The binder covered a mostly helical surface of an anti-anti-sigma factor from Gammaproteobacteria. Leucine, valine and methionine side chains formed a hydrophobic patch there, bordered by charged residues. The binder was an antibody Fv, made of a VH and a VL domain. Its structures, and every effect on binding described here, came from computational prediction and were not measured in a laboratory.

Target sequence: MRPGQILVADHAGVYVIKMVGDVRLTLCISFDQFIDTMFSRDDFCDVMFDLSEAEAIDSTTLGLMAKIALQGREEKGITPVIFSNNDSINRLLQTMGFQEIFTIVSDLEAPVQPEQPLAMDATEEQQVKEKVIEAHKILMGLNQDNRETFRNLVKMLEER

Starting Fv: VH: QVQLKESGPGLVAPSQSLSITCTVSGFSSSLYFDNWIRQPPGKGLEWLGMIGPWGNLFYNSALKSRLSITKDNSKSQVFLKMNSLQTDDTARYYCARVNFKSITPLVMRYWGQGTLVTVSA VL: DIQMTQTTSSLSASLGDRVTISCRASHDIYKDLNWYQQKPDGTLKLLIYYASKLYSGVPSRFSGSGSGTDYSLTISNLEQEDVATYFCQQSDDVPFTFGGGTKLEIK

In silico complex, binder last:
């Protein structure tokens, strides 16, 4: 399994986020900072995900993807598109209820190919812990099944 | 894949301390809880405690005063220490990992084979 | 602490039989109920999680059900390799408690 990367680019305010390999929480701070920067841009128009080279995506990263969908709907009136052609990833997206907040397609040409990887920042443990908790609370808010799946994890992480 | 192996002393005298090491090998997610469980001969399983990804600790309250769980991430090792052993602490001791990936709940997916510890004078 | 009770401590059945093992919690555990198989050599593995979800690689003849305080594990079409002790375990609150186990034998 390839080391995980999140590659980003924009074209005329349309952002493409590409996930490659085994995407893990080690990128969660950089990814969350990118989310804030993206939505702050005056020229922001839309965002889409290219998951065609993703091999695994952890639940922290899924929570941050959901953050983009929820913030995009609330602040920009958009429903982001996910391109995914892998059965394992598609099952994961459906299990999380992502079909209710994203438009999931199996065939799409992106307007630009992302080449810029997000940096793996030097990780401050408390900041990562808080982001992991936030990401899982977002997933819990999507539906009842997710709430039941993650409530104990969040409870255990919050104690201490 | 992920493999866990316990290494312990085998035989320990009463009133002494027990130290067991769980060595974890293979690739895993960066979010995990490592658990200690014991089974006295002919009896059921008893959860002892766990240590989380950032060192958060949870102990069985009945044994808390005698237990210490620590870890060394650079060596992929988790340690159990138990003080003031008595003969009824004789058991097979297991480590088990909760290794949540994406949608899995908080469950012990990976188990070591267990190591027998006998407390006898 | 949440008490987990498996009232049947041992069970004898024939090859091809369908058996059901019960587990009761002292409090609602909101389906945070897992089933483990312990082989005679002491090896433990996960079978069912979240009351009814089959763990990867586990044969489909195993199934779980239940909610609230009452849960069960069903093994259909019993095979010789199913000779083991079966433990339920709750993961709703610490300490993560186990049932007393149900030893399954083939007669």
């Amino acid at each position: 399994m390839r080391p995980g990367q999140i590659l980003v680019a924009d074209h005329a305010g349309v952002y493409v986020i590409k996930m490659v390999g085994d995407v893990r929480l080690t990128l969660c701070i950089s990814f969350d900072q990118f989310i804030d920067t993206m939505f702050s841009r005056d020229d922001f128009c839309d965002v889409m995900f290219d998951l065609s080279e993703a091999e695994a995506i952890d639940s922290t990263t899924l929570g941050l993807m959901a953050k983009i969908a929820l913030q995009g709907r609330e602040e920009k009136g958009i429903t982001p598109v996910i391109f995914s052609n892998n059965d394992s990833i598609n099952r994961l997206l459906q299990t999380m209820g992502f079909q209710e907040i994203f438009t999931i397609v199996s065939d799409l040409e992106a307007p630009v190919q992302p080449e810029q990887p997000l940096a793996m920042d030097a990780t401050e443990e408390q900041q990562v812990k808080e982001k992991v908790i936030e990401a899982h609370k977002i997933l819990m808010g999507l539906n009842q099944d997710n709430r039941e799946t993650f409530r104990n994890l969040v409870k255990m992480l919050e104690e201490r | 894949q992920v493999q866990l192996k316990e290494s312990g002393p085998g035989l320990v005298a009463p009133s002494q301390s027990l130290s067991i090491t769980c060595t974890v090998s293979g690739f895993s997610s960066s979010l995990y809880f490592d658990n200690w469980i014991r089974q006295p001969p002919g009896k059921g399983l008893e959860w002892l405690g766990m240590i989380g990804p950032w060192g958060n600790l949870f102990y069985n309250s009945a044994l808390k005063s005698r237990l210490s769980i620590t870890k060394d991430n650079s060596k992929s090792q988790v340690f159990l220490k138990m003080n003031s052993l008595q003969t009824d602490d004789t058991a097979r001791y297991y480590c088990a990992r909760v290794n949540f990936k994406s949608i899995t709940p908080l469950v012990m997916r990976y188990w070591g084979q267990g190591t027998l510890v006998t407390v006898s004078a | 602490d949440i008490q987990m009770t498996q009232t049947t401590s041992s069970l004898s059945a024939s090859l091809g039989d369908r058996v059901t093992i019960s587990c009761r919690a002292s409090h609602d555990i909101y389906k945070d109920l897992n089933w483990y198989q312990q082989k005679p050599d002491g090896t433990l593995k996960l079978l069912i999680y979240y009351a009814s979800k089959l763990y990867s690689g586990v044969p489909s003849r195993f199934s779980g059900s239940g909610s609230g305080t009452d849960y069960s594990l069903t093994i259909s079409n019993l095979e010789q390799e199913d000779v083991a002790t079966y433990f339920c375990q709750q993961s709703d609150d610490v300490p993560f408690t186990f049932g007393g186990g149900t030893k399954l034998e083939i007669k």

Numbering ran sequentially along each chain and followed no antibody scheme. Binder residues are marked VH or VL, and unmarked residues belong to the target. Each candidate was made from the best design so far, called the parent sequence, and compared with it.

The first candidate carried VH p.Phe33Val, and its predicted affinity decreased sharply relative to the parent sequence. VH Phe33, in CDR-H1, had rested against Leu153, Met156 and Leu157 of the target. With valine, the Fv could not be placed reliably. The shorter side chain probably failed to span the patch as the ring had. The mutation was discarded.

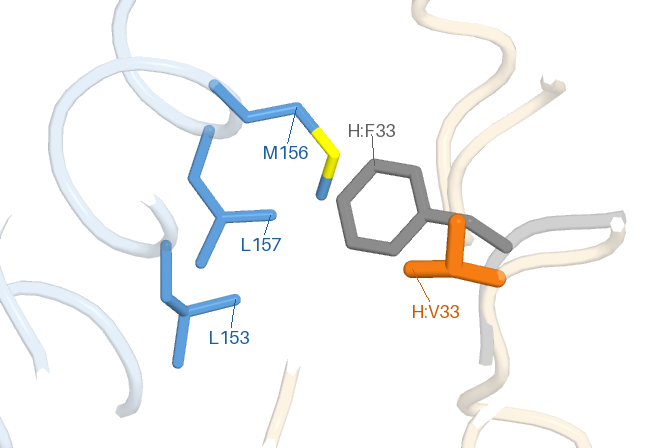
VH p.Phe33Val beside target Leu153, Met156 and Leu157, with the old side chain in gray, the new one in orange and target residues in blue. Dashes in these pictures mark polar contacts in a single prediction; the text counts only contacts that most of the models share.

Incorporating VH p.Ser30Phe and VH p.Trp54Gln was predicted to reduce affinity greatly. VH Ser30 had only grazed Arg24 and Leu25, whereas VH Trp54, in CDR-H2, had lain across Glu125, Lys129, Val132 and Leu157. No dependable binding arrangement emerged. Loss of the broad indole surface was a plausible cause, although crowding by the new phenylalanine could not be excluded. Neither mutation was kept.

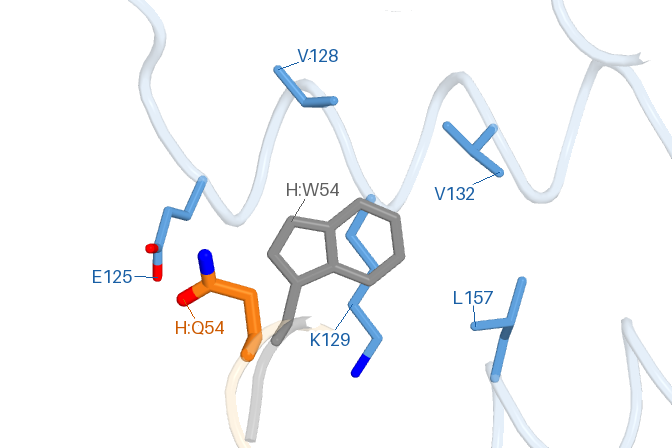
VH p.Trp54Gln, laid onto the parent's pose, with target Glu125, Val128, Lys129, Val132 and Leu157.

For VH p.Leu31Asp, the computed outcome against the parent sequence was a loss. This CDR-H1 leucine had touched Leu25 and Val132, and without it the position of the Fv became uncertain. A carboxylate is costly to strip of water, and those nonpolar neighbours presumably offered nothing in return. The parent stood.

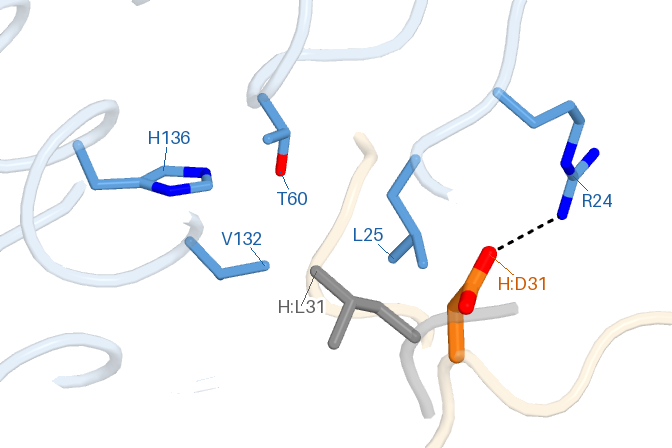
VH p.Leu31Asp with target Arg24, Leu25, Thr60, Val132 and His136.

A candidate carrying VL p.Tyr30Arg and VL p.Tyr50Phe outperformed the parent sequence in predicted binding. In CDR-L1, VL Arg30 lay against Arg151 as the tyrosine had, now bringing like charges together. In CDR-L2, VL Phe50 still touched Glu148 but lacked the hydroxyl that had hydrogen-bonded to it. Elsewhere, VH Ser28 gained a hydrogen bond to Arg24, and VH Lys101 approached the same arginine. These mixed changes did not readily explain the gain. Both mutations passed into the new parent.

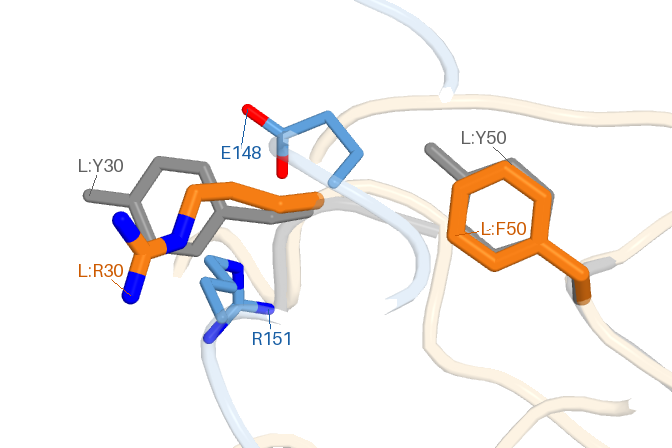
VL p.Tyr30Arg and VL p.Tyr50Phe with target Glu148 and Arg151.

With VH p.Trp54Phe and VH p.Ile103Ala, the Fv was modelled as about as effective a binder as the parent sequence. VH Phe54 kept most of the tryptophan's contacts but missed Val132. In CDR-H3, VH Ala103 merely brushed Thr95 and Met96, on which isoleucine had rested, and the bond from VH Ser28 to Arg24 disappeared. The two mutations might have been individually neutral or might have offset each other. The pair was not adopted.

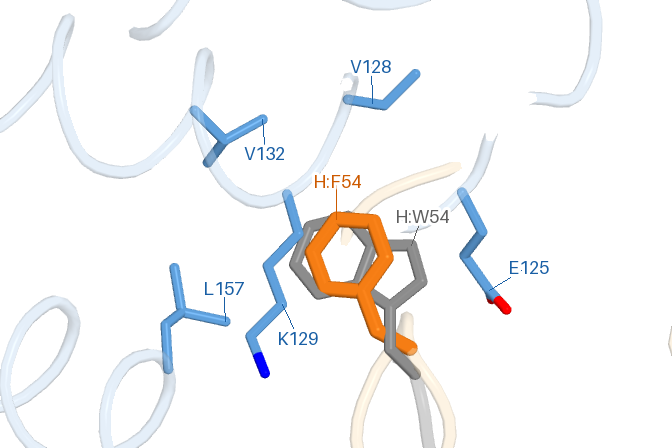
VH p.Trp54Phe with target Glu125, Val128, Lys129, Val132 and Leu157.

The next candidate combined VH p.Ser29Pro and VH p.Pro105Arg, and predicted affinity increased. VH Ser29 had scarcely reached Arg24, but proline leaned on Thr26 and hydrogen-bonded to Arg24 through its own backbone, perhaps by stiffening CDR-H1 in a suitable shape. In CDR-H3, VH Arg105 replaced a faint contact with Thr149 by a hydrogen bond to the Glu148 backbone. VH Phe100 also reached Phe150, and VL Arg30 formed a salt bridge with Glu148. The credit could not be divided, and both mutations were carried forward.

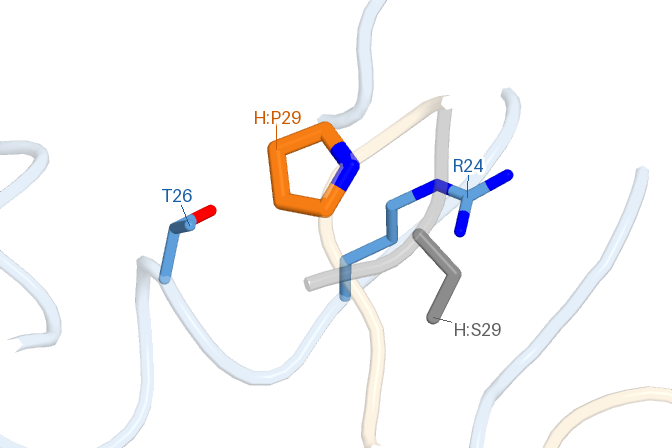
VH p.Ser29Pro with target Arg24 and Thr26.

Introducing VH p.Trp54Phe alone into this parent was predicted to boost affinity. The phenyl ring retained the contacts with Val128, Lys129, Val132 and Leu157 and added Glu125. VH Thr104 reached Thr149 and VH Leu106 reached Met156, although VH Arg105 lost its hydrogen bond. A smaller ring apparently seated better between the valines and the aliphatic stems of the charged residues. The earlier neutral result may have reflected the accompanying alanine or the different parent. The mutation was retained.

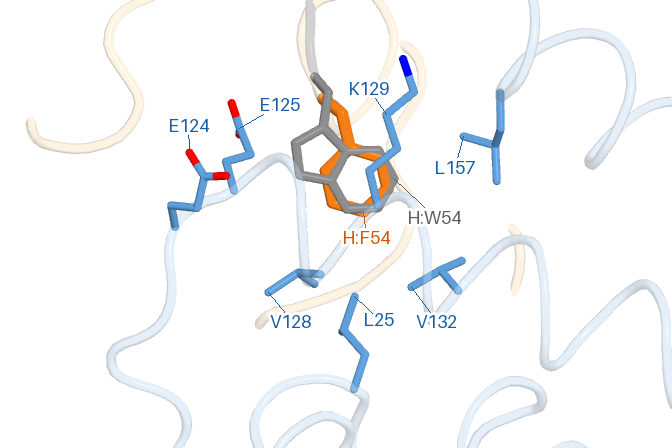
VH p.Trp54Phe with target Glu125, Val128, Lys129, Val132 and Leu157.

The predicted outcome for VH p.Lys101Gln with VH p.Ile103Pro, set against the parent sequence, was a gain. VH Lys101, in CDR-H3, had held a positive charge near Arg24. Glutamine removed that charge, lay against Asp58 and hydrogen-bonded to the Ser59 backbone. Neither residue at VH position 103 made a lasting contact in this comparison. Relief of repulsion was a reasonable explanation, but proline might also have shaped the loop. Both mutations joined the parent.

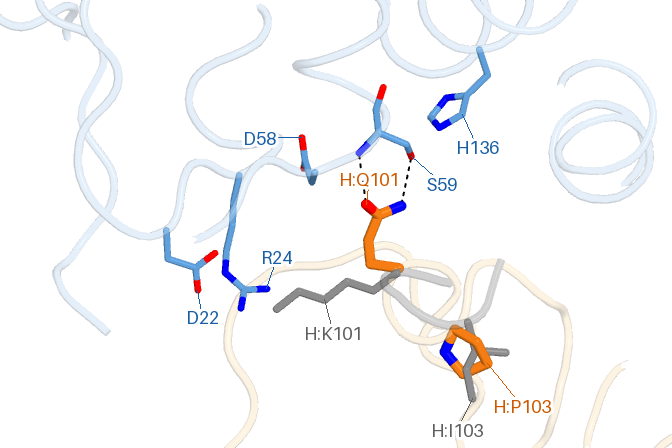
VH p.Lys101Gln and VH p.Ile103Pro with target Asp22, Arg24, Asp58 and Ser59.

The Fv bearing VH p.Leu31Ile roughly matched the parent sequence in modelled binding. Isoleucine touched Val132 and Leu153 just as leucine had, while contacts elsewhere with Met156 and Leu157 lapsed. Taken with the aspartate result, this suggested that the site needed hydrophobic bulk but was indifferent to its branching. The parent was unchanged.

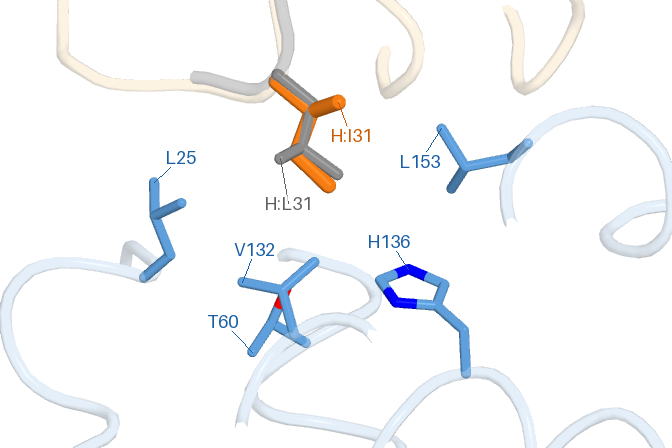
VH p.Leu31Ile with target Leu25, Val132, His136 and Leu153.

A candidate with VH p.Phe54Arg and VL p.Arg30Ser was predicted to be a much weaker binder than the parent sequence. It yielded no trustworthy complex. The mutations removed both the ring lying on Val128, Val132 and Leu157 and the arginine beside Arg151. A positive charge probably suited that nonpolar site poorly, especially next to Lys129, though the serine's share was unknown. Both were dropped.

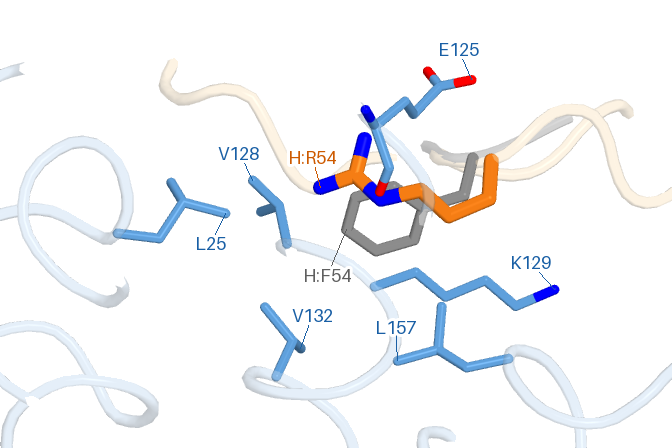
VH p.Phe54Arg, laid onto the parent's pose, with target Glu125, Val128, Lys129, Val132 and Leu157.

When VH p.Leu31Ile was paired with VH p.Pro53Ser, computed affinity stayed about level with the parent sequence. VH Ile31 again met Val132 and Leu153. In CDR-H2, serine gave up the proline's contact with Leu157 and only skimmed Glu125. Possibly in compensation, the framework residue VH Lys71 formed a salt bridge with Glu125, and VH Met50 and VL Phe96 touched Met156. The candidate did not replace its parent.

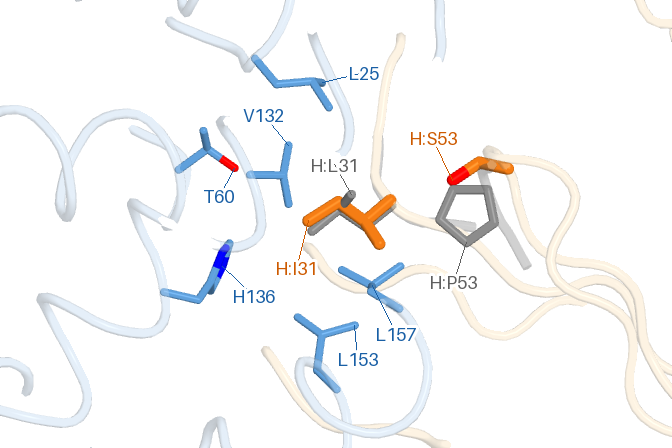
VH p.Leu31Ile and VH p.Pro53Ser with target Leu25, Val132, Leu153 and Leu157.

Incorporating VH p.Phe54Lys and VL p.Arg30Trp was expected to lower affinity severely. With the phenyl ring gone from the hydrophobic patch and tryptophan replacing the arginine near Arg151, the Fv again found no reliable placement. Glutamine, arginine and lysine at VH position 54 had now all accompanied large predicted losses. Each came with a second mutation, but the pattern suggested a need for a ring. The parent was kept.

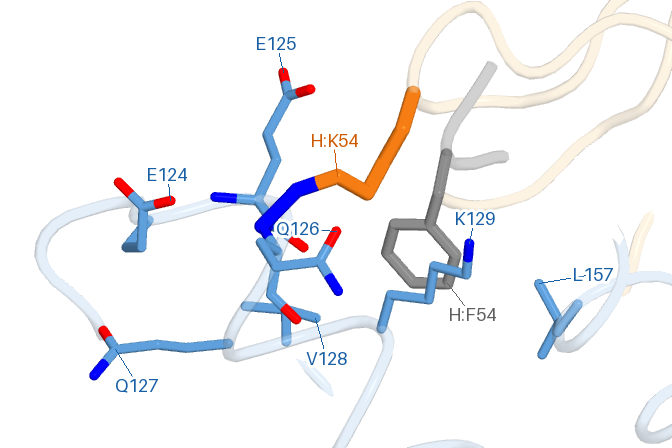
VH p.Phe54Lys with target Glu125, Val128, Lys129 and Leu157.

For VH p.Pro29Ser with VH p.Gln101Phe, the modelled outcome was a large loss. Restoring serine removed the hydrogen bond to Arg24 and the contact with Thr26, and neighbouring VH Ser28 left Arg24 as well. VH Phe101 rested on Arg24 and Asp58 but could not reproduce the glutamine's bond to Ser59. Both mutations thus removed a hydrogen bond from the same polar edge, and either could have been responsible. Neither was taken forward.

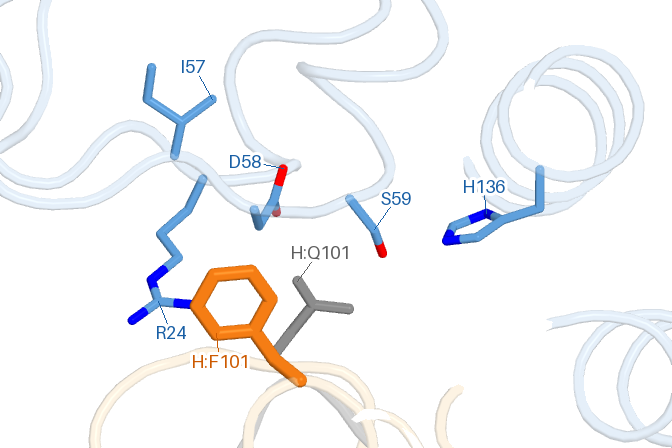
VH p.Gln101Phe with target Arg24, Asp58 and Ser59.

A candidate carrying VH p.Leu31Ile, p.Pro53Ser, p.Gln101Tyr and p.Arg109Gln surpassed the parent sequence in predicted binding. The first two behaved as before, and the salt bridge from VH Lys71 to Glu125 reappeared. VH Tyr101 gave up the bond to Ser59, lay against Arg24 and Asp58, and hydrogen-bonded to Asp22, which a phenylalanine side chain could not do. VH position 109, in CDR-H3, made no persistent contact with either side chain. Since the first pair had been neutral, tyrosine was a likely contributor, though its effect was not isolated. All four entered the parent.

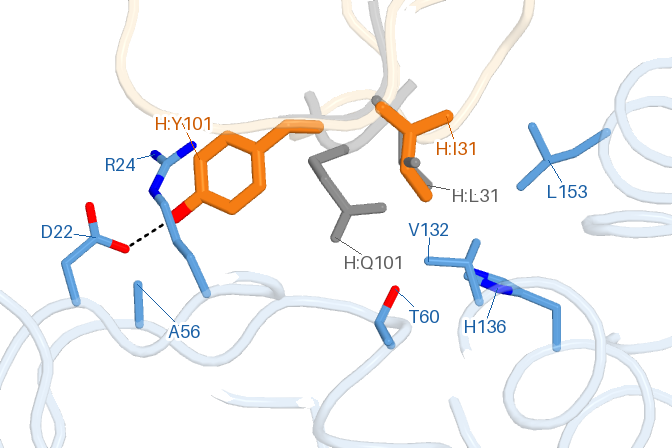
VH p.Leu31Ile and VH p.Gln101Tyr with target Asp22, Arg24, Val132 and Leu153.

With VH p.Asn56Asp and VL p.Ser91Gln, the Fv was computed to be a weaker binder than the parent sequence. VH Asn56, in CDR-H2, had hydrogen-bonded to the backbone of Met156, Leu157 and Glu159, at the end of a helix. Aspartate, which lacks the amide's donor group, formed a salt bridge with Lys129 instead, apparently a poor exchange. In CDR-L3, VL Gln91 preserved the backbone bond to Asn152, but nearby VL Val94 lost Met156. The pair was set aside.

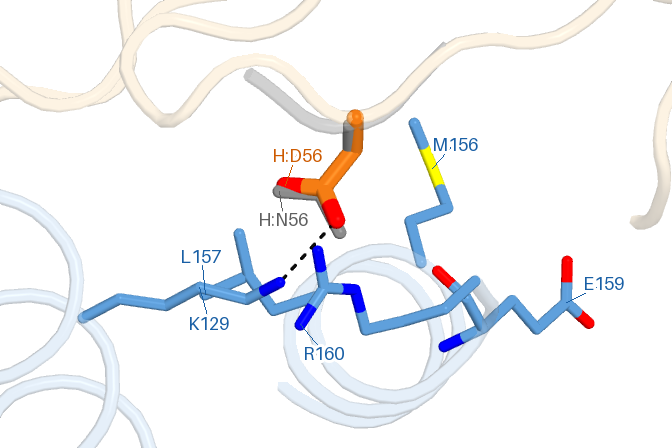
VH p.Asn56Asp with target Lys129, Met156, Leu157 and Glu159.

Another candidate combined VH p.Asn56Ser, p.Leu57Lys, p.Tyr101Asn and p.Leu106Gln, and predicted affinity decreased. VH Ser56 bonded only to the Glu159 backbone, and VH Lys57, like leucine, hardly reached Arg160. VH Asn101 hydrogen-bonded to Arg24 but lost Asp22 and Asp58, while VH Gln106 kept Asn152 and added Met156. VH Phe33, VH Phe100 and VL Val94 each lost a hydrophobic contact. The shorter residues at VH positions 56 and 101 were plausible causes, but no single mutation could be blamed. The parent remained.

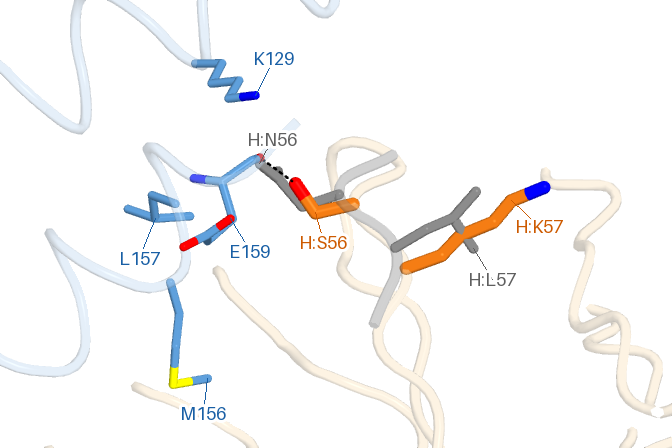
VH p.Asn56Ser and VH p.Leu57Lys with target Lys129, Met156, Leu157 and Glu159.

The best design was therefore the candidate that introduced VH Tyr101. Relative to the starting Fv, it carried VH p.Ser29Pro, p.Leu31Ile, p.Pro53Ser, p.Trp54Phe, p.Lys101Tyr, p.Ile103Pro, p.Pro105Arg and p.Arg109Gln, with VL p.Tyr30Arg and p.Tyr50Phe. Its predicted binding was far better, and its interface was modelled with confidence.

Final Fv: VH: QVQLKESGPGLVAPSQSLSITCTVSGFSPSIYFDNWIRQPPGKGLEWLGMIGSFGNLFYNSALKSRLSITKDNSKSQVFLKMNSLQTDDTARYYCARVNFYSPTRLVMQYWGQGTLVTVSA VL: DIQMTQTTSSLSASLGDRVTISCRASHDIRKDLNWYQQKPDGTLKLLIYFASKLYSGVPSRFSGSGSGTDYSLTISNLEQEDVATYFCQQSDDVPFTFGGGTKLEIK

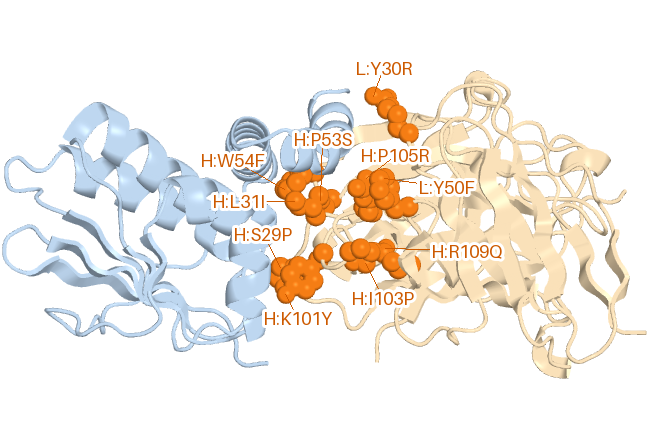
The whole final complex, with the target in pale blue, the binder in pale orange and side chains that differ from the start as orange spheres.

The predictions favored a binder that covered the target's hydrophobic patch with rings and aliphatic bulk. That meant phenylalanine at VH position 33 against Leu153 and Met156, phenylalanine at VH position 54 against Val128, Val132 and Leu157, and leucine or isoleucine at VH position 31. VH Phe58, VH Phe100 and VL Val94 completed the cover but were never varied.

Around the patch, the favored designs offered well-placed hydrogen bonds: VH Pro29 to Arg24, VH Tyr101 to Asp22, and VH Asn56 to the backbone at the helix end. Salt bridges joined VH Lys71 to Glu125, VL Asp92 to Arg151 and VL Asp93 to Lys155, although their individual worth was untested. The predictions argued against shrinking VH Phe33 or placing a charge at VH position 31. Less directly, since those mutations came in groups, they also disfavored polar or charged side chains at VH position 54 and trading away the amide of VH Asn56.